# Editing a nanobody against a Bacillota helix-turn-helix type 11 domain-containing protein

The target was a helix-turn-helix type 11 domain-containing protein from Bacillota, possibly just one domain of it.

Target sequence: MQKELLAKHLRRYHHGAENAVISRELEHTFRVSGKELRDQVNALRRAGVPIASDQNGYFYAKTEAEVRLTIQHMRNRISGISAAITGLRHSLAAFDNTQIRLPLEGGDDS

Starting nanobody, numbered sequentially along the chain: QVQLVESGGGLVQAGGSLRLSCVVSGSSLNAFFYGWYRQAPGKQRELVAAILGVDSIDYVDSVKGRFTISKDNAKKTVYLQMNSLKPEDTADYFCNLDLATPEPEEVWGQGTQVTVSS

All structures and binding effects here were computed rather than measured, and they may be mistaken.

## Design 1: Asn96 to Trp, Leu99 to Trp

On this prediction, Asn96 to Trp with Leu99 to Trp would make binding much weaker than in the starting nanobody, the initial reference. In CDR3, Asn96 had hydrogen-bonded to target Lys8, and the Leu99 backbone to target Arg11. The variant could not be placed reliably. Two bulky rings may have crowded this target helix, though neither was tested alone.

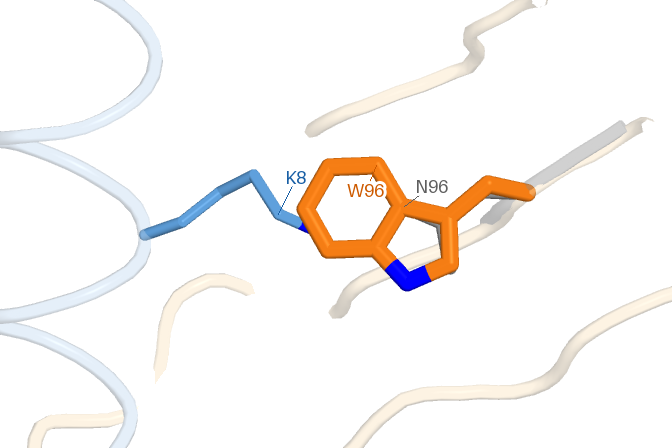
Asn96 to Trp near target Lys8, overlaid on the reference pose, with the old side chain gray, the new one orange and the target's residues blue. Each close-up shows one of several predicted models, with close polar atoms joined by dashes; the discussion ignores those that don't recur across predictions.

## Design 2: Asp58 to His, Pro102 to Val

Asp58 to His and Pro102 to Val modified the binder, and its predicted affinity fell sharply. Asp58, in CDR2, had lain against target Met1 and Glu4 and formed a salt bridge with target Lys3. Pro102, in CDR3, had only grazed target His15. No dependable pose emerged, and the richer contacts of position 58 made it the likelier cause.

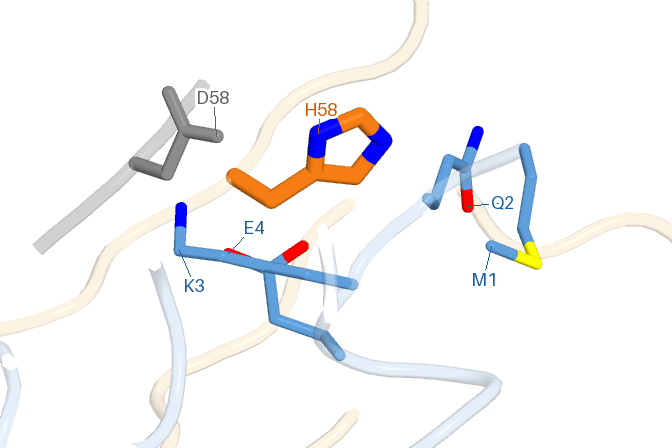
Asp58 to His, with target Met1, Gln2, Lys3 and Glu4.

## Design 3: Asp58 to Asn, Leu99 to Phe, Glu105 to Ala

For the variant with Asp58 to Asn, Leu99 to Phe and Glu105 to Ala, expected binding was stronger than the reference's. Asp58 had held a negative charge close to target Glu4. Neutral Asn gave up the salt bridge to target Lys3, but hydrogen-bonded to Glu4 and stayed against Met1.

Phe99 only brushed target Arg11, without the earlier backbone bond, and Ala105 lost the faint contact Glu had made there. Relief of repulsion was a plausible explanation, although the edits were not separated. This design became the reference.

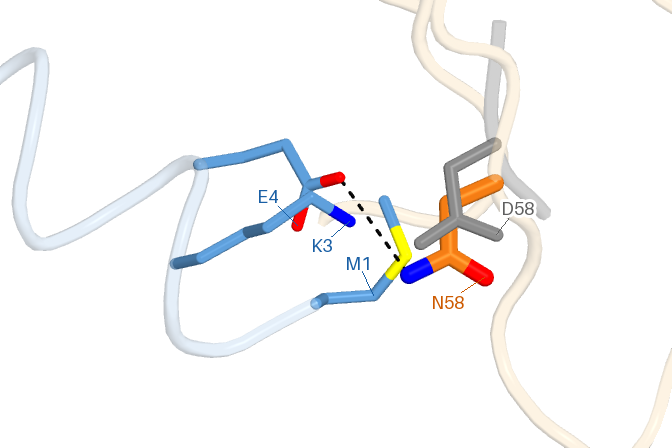
Asp58 to Asn, with target Met1, Lys3 and Glu4.

## Design 4: Leu52 to His

Once Leu52 to His was introduced, the nanobody became a far weaker binder in the prediction. This CDR2 leucine had nestled against target Glu4, Leu44 and Val49, and without it no convincing complex formed. A flat, polar ring probably suited that largely hydrophobic patch poorly.

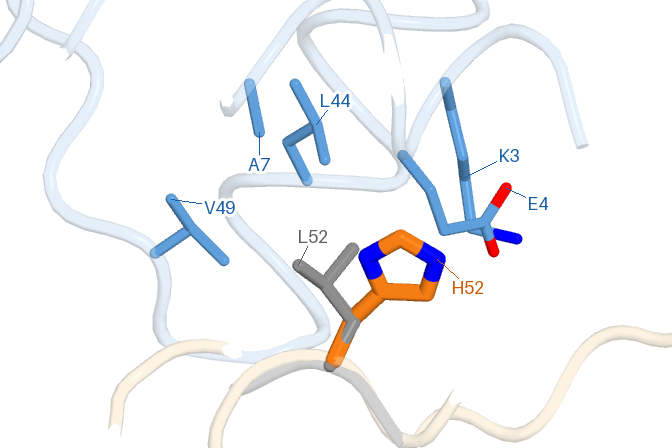
Leu52 to His, overlaid on the reference pose, with target Lys3, Glu4, Ala7, Leu44 and Val49.

## Design 5: Gly53 to Trp, Asn58 to Val

With Gly53 to Trp and Asn58 to Val included, the binder was predicted to underperform the reference badly. Gly53, in CDR2, had skimmed target Ala47 and Val49, where Trp may have lacked room. Val58 could not supply Asn's side-chain hydrogen bond to target Glu4. The variant's position was too uncertain to show which mattered.

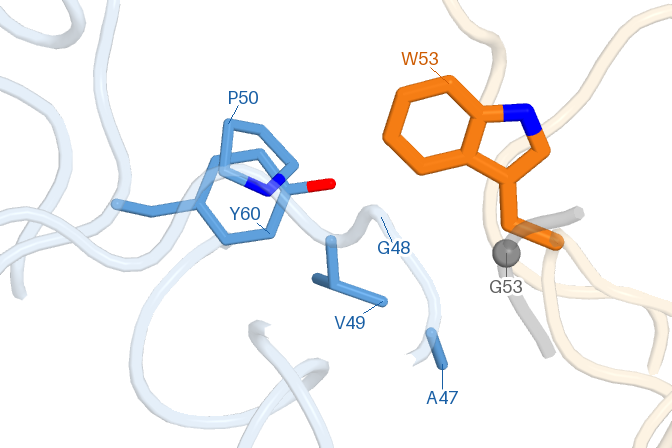
Gly53 to Trp, with target Ala47, Gly48, Val49, Pro50 and Tyr60.

## Design 6: Asn58 to Arg

Introduced into the binder, Asn58 to Arg gave a predicted affinity that was severely compromised, with no trustworthy pose. Asn had touched target Met1 and hydrogen-bonded to Glu4. Although Arg can pair with glutamate, it may have been too long here, and its charge may have been repelled by target Lys3.

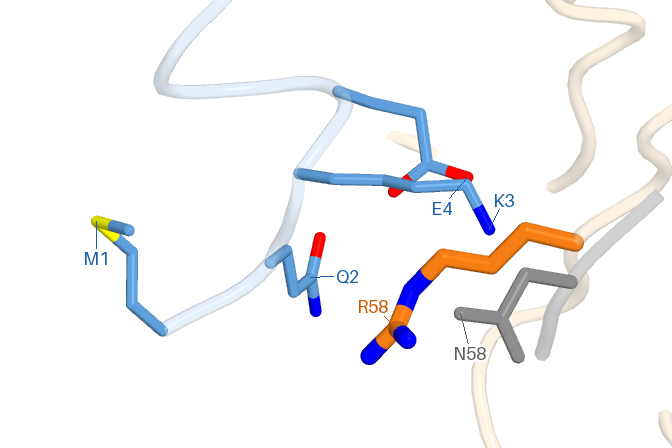
Asn58 to Arg, with target Met1, Gln2, Lys3 and Glu4.

## Design 7: Leu52 to Ser, Ser56 to Arg, Asn96 to Arg

On this prediction, Leu52 to Ser, Ser56 to Arg and Asn96 to Arg would together weaken binding greatly. No reliable arrangement was found, and each edit was suspect. Ser52 offered little to the hydrophobic patch at target Leu44 and Val49. Arg56 replaced a CDR2 serine lying lightly against target Lys3 and Ala47, and Arg96 replaced the partner of target Lys8, so both brought positive charge toward lysines.

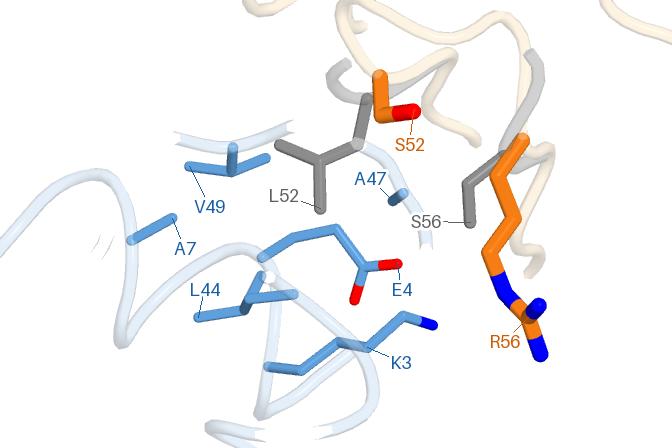
Leu52 to Ser and Ser56 to Arg, overlaid on the reference pose, with target Lys3, Glu4, Ala7, Leu44, Ala47 and Val49.

## Design 8: Leu52 to Ile, Pro104 to Arg

Through Leu52 to Ile and Pro104 to Arg, the binder's predicted affinity rose. Ile52 stayed against target Glu4 and Val49, though not Leu44, preserving the hydrophobic character that His and Ser had lacked. In CDR3, Arg104 made a backbone hydrogen bond to target Arg11, which Pro had only grazed.

Elsewhere, binder Tyr37 gained a hydrogen bond to target Lys8, while binder Asp98 lost its salt bridge to that lysine. Neither edit could be credited alone, and both passed into the new reference.

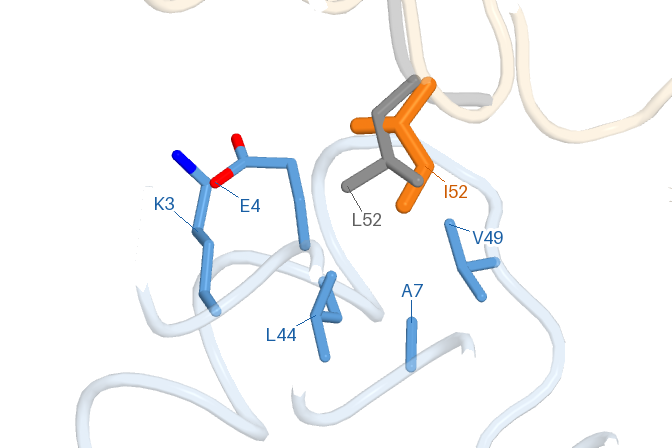
Leu52 to Ile, with target Lys3, Glu4, Ala7, Leu44 and Val49.

## Design 9: Ala100 to Asp, Pro102 to Leu

With Ala100 to Asp and Pro102 to Leu, binding was expected to be stronger than the reference's. Ala100, in CDR3, had made only glancing contact with target Arg11, His15 and Tyr60. Asp lay against Tyr60, hydrogen-bonded to it and made a backbone hydrogen bond to Arg11. Leu102 rested on target His15, as Pro had.

Binder Glu106 also gained a salt bridge to target Arg12. The new contacts pointed to Asp100, whose carboxylate suits a tyrosine hydroxyl in basic surroundings, but it was not tested alone. The pair was carried forward.

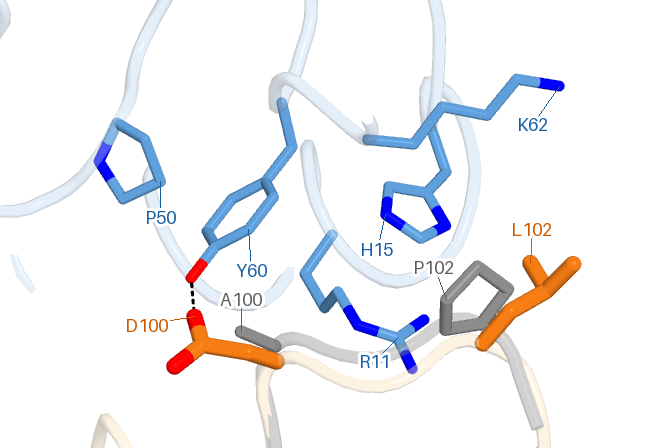
Ala100 to Asp and Pro102 to Leu, with target Arg11, His15, Pro50, Tyr60 and Lys62.

## Design 10: Asn58 to Ala, Tyr59 to Trp, Phe99 to Leu

Once Asn58 to Ala, Tyr59 to Trp and Phe99 to Leu were introduced, the modelled binder became much weaker and had no well-defined pose. Tyr59, in CDR2, had scarcely reached target Met1. Phe99 had bonded to target Arg11 through its backbone, as Leu had in the starting nanobody. Suspicion therefore fell mainly on Ala58, whose side chain could not hydrogen-bond to target Glu4.

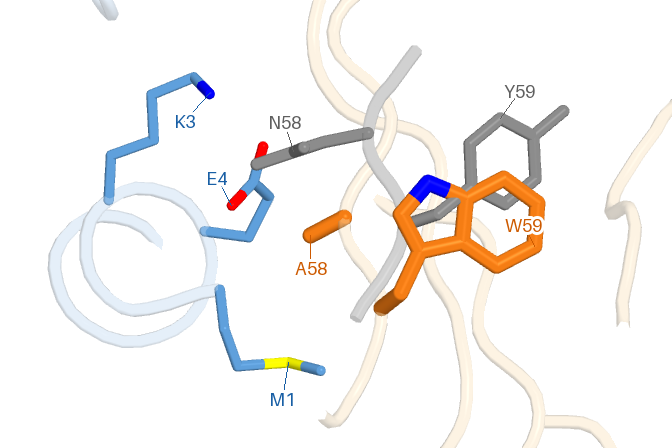
Asn58 to Ala and Tyr59 to Trp, with target Met1, Lys3 and Glu4.

## Design 11: Phe32 to Met, Asp98 to Glu, Leu102 to Gln

Carrying Phe32 to Met, Asp98 to Glu and Leu102 to Gln, the binder was predicted to fall far short of the reference. Phe32, in CDR1, had spanned target Ala7, Lys8, Arg11 and Tyr60, whereas Met kept only Tyr60. Its neighbor Phe33 also lost contact with target Glu4.

Glu98 lay against target Lys8 as Asp had, and Gln102 traded firm contact with target His15 for light touches on His15 and Arg11. Losing the broad aromatic face at position 32 seemed the most likely cause.

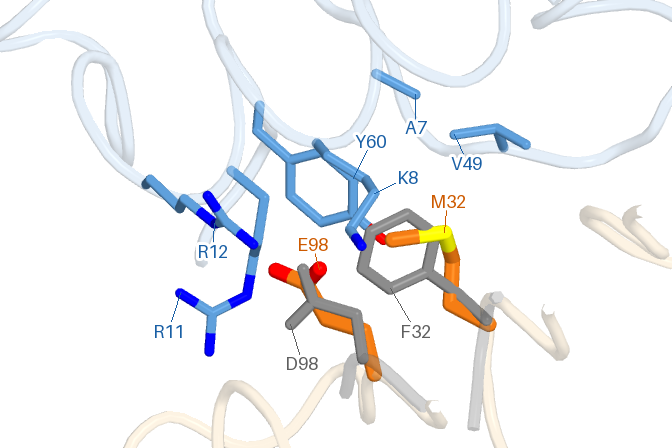
Phe32 to Met and Asp98 to Glu, with target Ala7, Lys8, Arg11, Arg12, Val49 and Tyr60.

## Design 12: Arg104 to Pro

Introduced alone, Arg104 to Pro improved the predicted affinity. Arg104 now only brushed target Arg11, and the restored Pro made no lasting target contact, so the effect appeared indirect. Binder Leu102 left target His15 and formed a backbone hydrogen bond to Arg11, while binder Thr101 lost such a bond. Binder Glu103 gained a salt bridge to Arg11, and Ala105 settled against it.

Proline may have shaped CDR3 around this arginine while removing a nearby positive charge. The result also hinted that Ile52 had driven the gain in design 8. This became the reference.

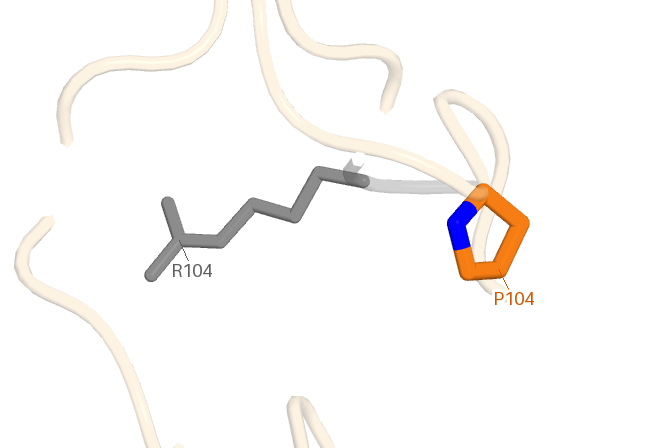
Arg104 to Pro, with no target residue close enough to be drawn.

## Design 13: Phe33 to Thr, Asn58 to Arg, Glu103 to Asn

On this prediction, Phe33 to Thr, Asn58 to Arg and Glu103 to Asn would make binding far weaker. Phe33 had covered target Glu4 and Lys8, Asn58 had bonded to Glu4, and Glu103 had paired with target Arg11. The variant could not be positioned with confidence. Since Arg58 alone had done the same in design 6, little could be concluded about the other edits.

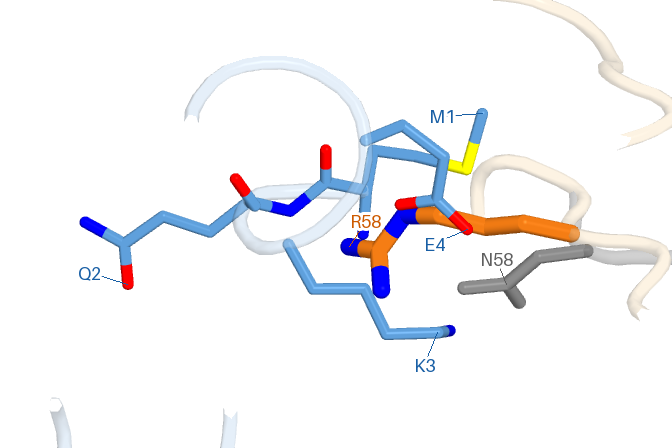
Asn58 to Arg, overlaid on the reference pose, with target Met1, Gln2, Lys3 and Glu4.

## Design 14: Thr101 to Trp

Thr101 to Trp modified the binder, and its predicted affinity held roughly steady. Thr had only skimmed target Arg11, and Trp found no consistent partner, suggesting that this CDR3 position had room to spare. Binder Asp100 gained a salt bridge to Arg11, but Phe99 lost its backbone bond there, and Phe32 lost contact with target Ala7 and Lys8. The edit was not kept.

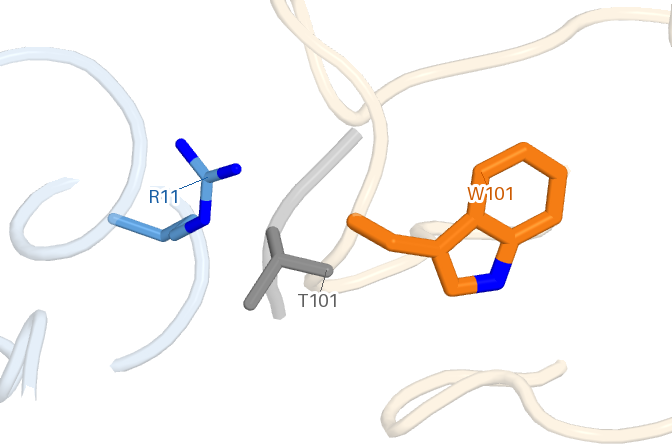
Thr101 to Trp, with target Arg11.

## Design 15: Asn58 to His, Ala105 to Met

For the variant with Asn58 to His and Ala105 to Met, expected binding was much weaker than the reference's, and no credible pose resulted. His again replaced the small residue serving target Met1 and Glu4, as in design 2. Met may also have been too large where Ala105 had sat against target Arg11.

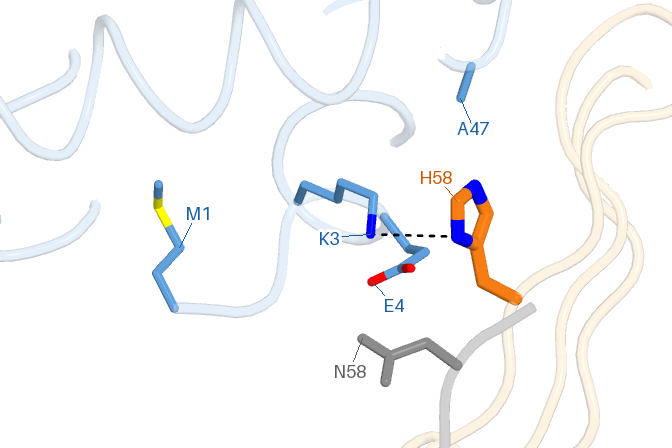
Asn58 to His, with target Met1, Lys3, Glu4 and Ala47.

## Design 16: Ala105 to Glu

Once Ala105 to Glu was introduced, the nanobody became a far weaker binder in the prediction. Ala had fitted against target Arg11, but Glu merely grazed it and formed no salt bridge, despite their opposite charges. Binder Asp98 lost its salt bridge to target Lys8, and Asp100 lost its backbone bond to target His15 and its packing against Tyr60.

Binder Ser56 gained contact with target Ala47, and Thr101 a backbone bond to Arg11, evidently without compensating. The larger, charged side chain probably disturbed the seating of CDR3.

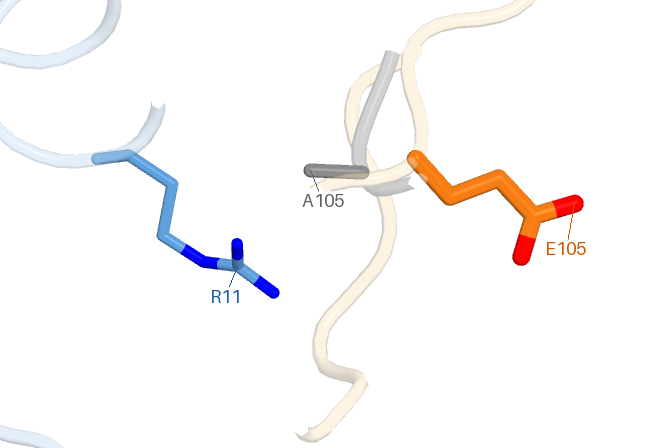
Ala105 to Glu, with target Arg11.

## Design 17: Asn96 to Asp, Thr101 to Ser

With Asn96 to Asp and Thr101 to Ser included, the binder was predicted to trail the reference by a wide margin. Asp96 turned the hydrogen bond with target Lys8 into a salt bridge, while Ser101 lost Thr's slight contact with target Arg11. Binder Phe32 left target Ala7, Phe33 left target Glu4, and Asp100 lost its backbone bond to Arg11, although binder Leu47 and Asn58 gained some packing.

Position 101 had tolerated Trp, so Asp96 was the likelier cause. It may have crowded negative charge beside binder Asp98 and Glu106, but the contacts did not settle this.

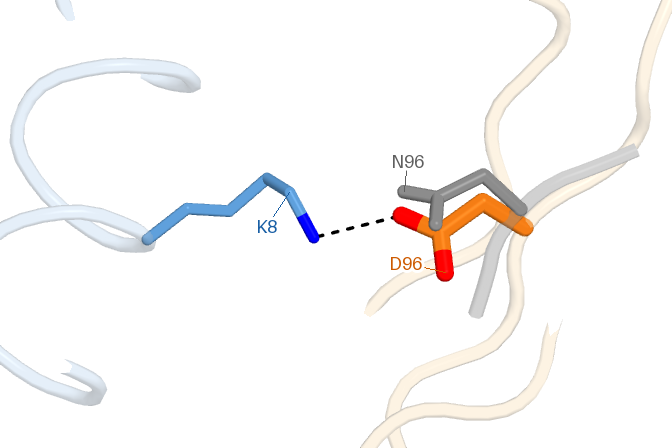
Asn96 to Asp, with target Lys8.

## The final design and the target's preferences

Design 12 was the best overall, with a confidently modelled interface and predicted binding far stronger than the start's. It carried Leu52 to Ile, Asp58 to Asn, Leu99 to Phe, Ala100 to Asp, Pro102 to Leu and Glu105 to Ala.

Final sequence: QVQLVESGGGLVQAGGSLRLSCVVSGSSLNAFFYGWYRQAPGKQRELVAAIIGVDSINYVDSVKGRFTISKDNAKKTVYLQMNSLKPEDTADYFCNLDFDTLEPAEVWGQGTQVTVSS

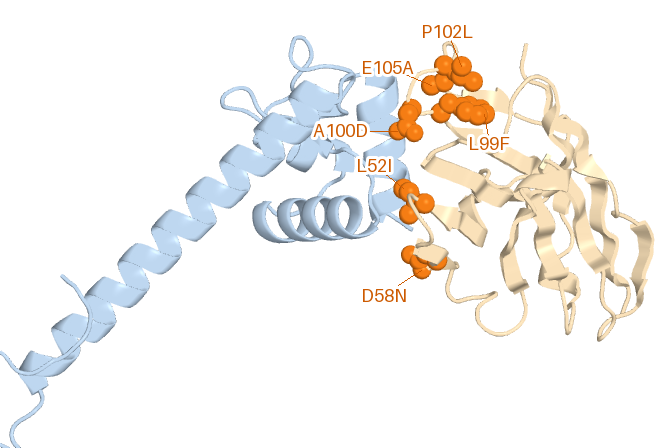
The final complex, with the target pale blue, the binder pale orange and the side chains that differ from the start as orange spheres.

In CDR1 and CDR2, the predictions favored keeping aromatic Phe32 and Phe33 across the target helix bearing Glu4, Lys8 and Arg11. They favored an aliphatic Ile or Leu at binder position 52 against target Leu44 and Val49, near the backbone bond between binder Val54 and target Ala47. At position 58 they preferred small, neutral Asn to hydrogen-bond with target Glu4. Every design with His, Val, Arg or Ala there fared far worse, though only Arg was tested alone.

In CDR3, they favored neutral Asn96 at target Lys8, with acidic Asp98, Glu103 and Glu106 meeting target Lys8, Arg11 and Arg12, and Asp100 reaching target Tyr60. Pro104 and small Ala105 suited a loop that held target Arg11 largely through its backbone, while position 101 accepted bulk without benefit.

The predictions argued against polar residues at binder position 52, long or positive ones at 58, and Arg at 104. They also argued against adding acids simply because the site was basic: designs with Asp96 or Glu105 lost contacts elsewhere and were expected to bind much more weakly.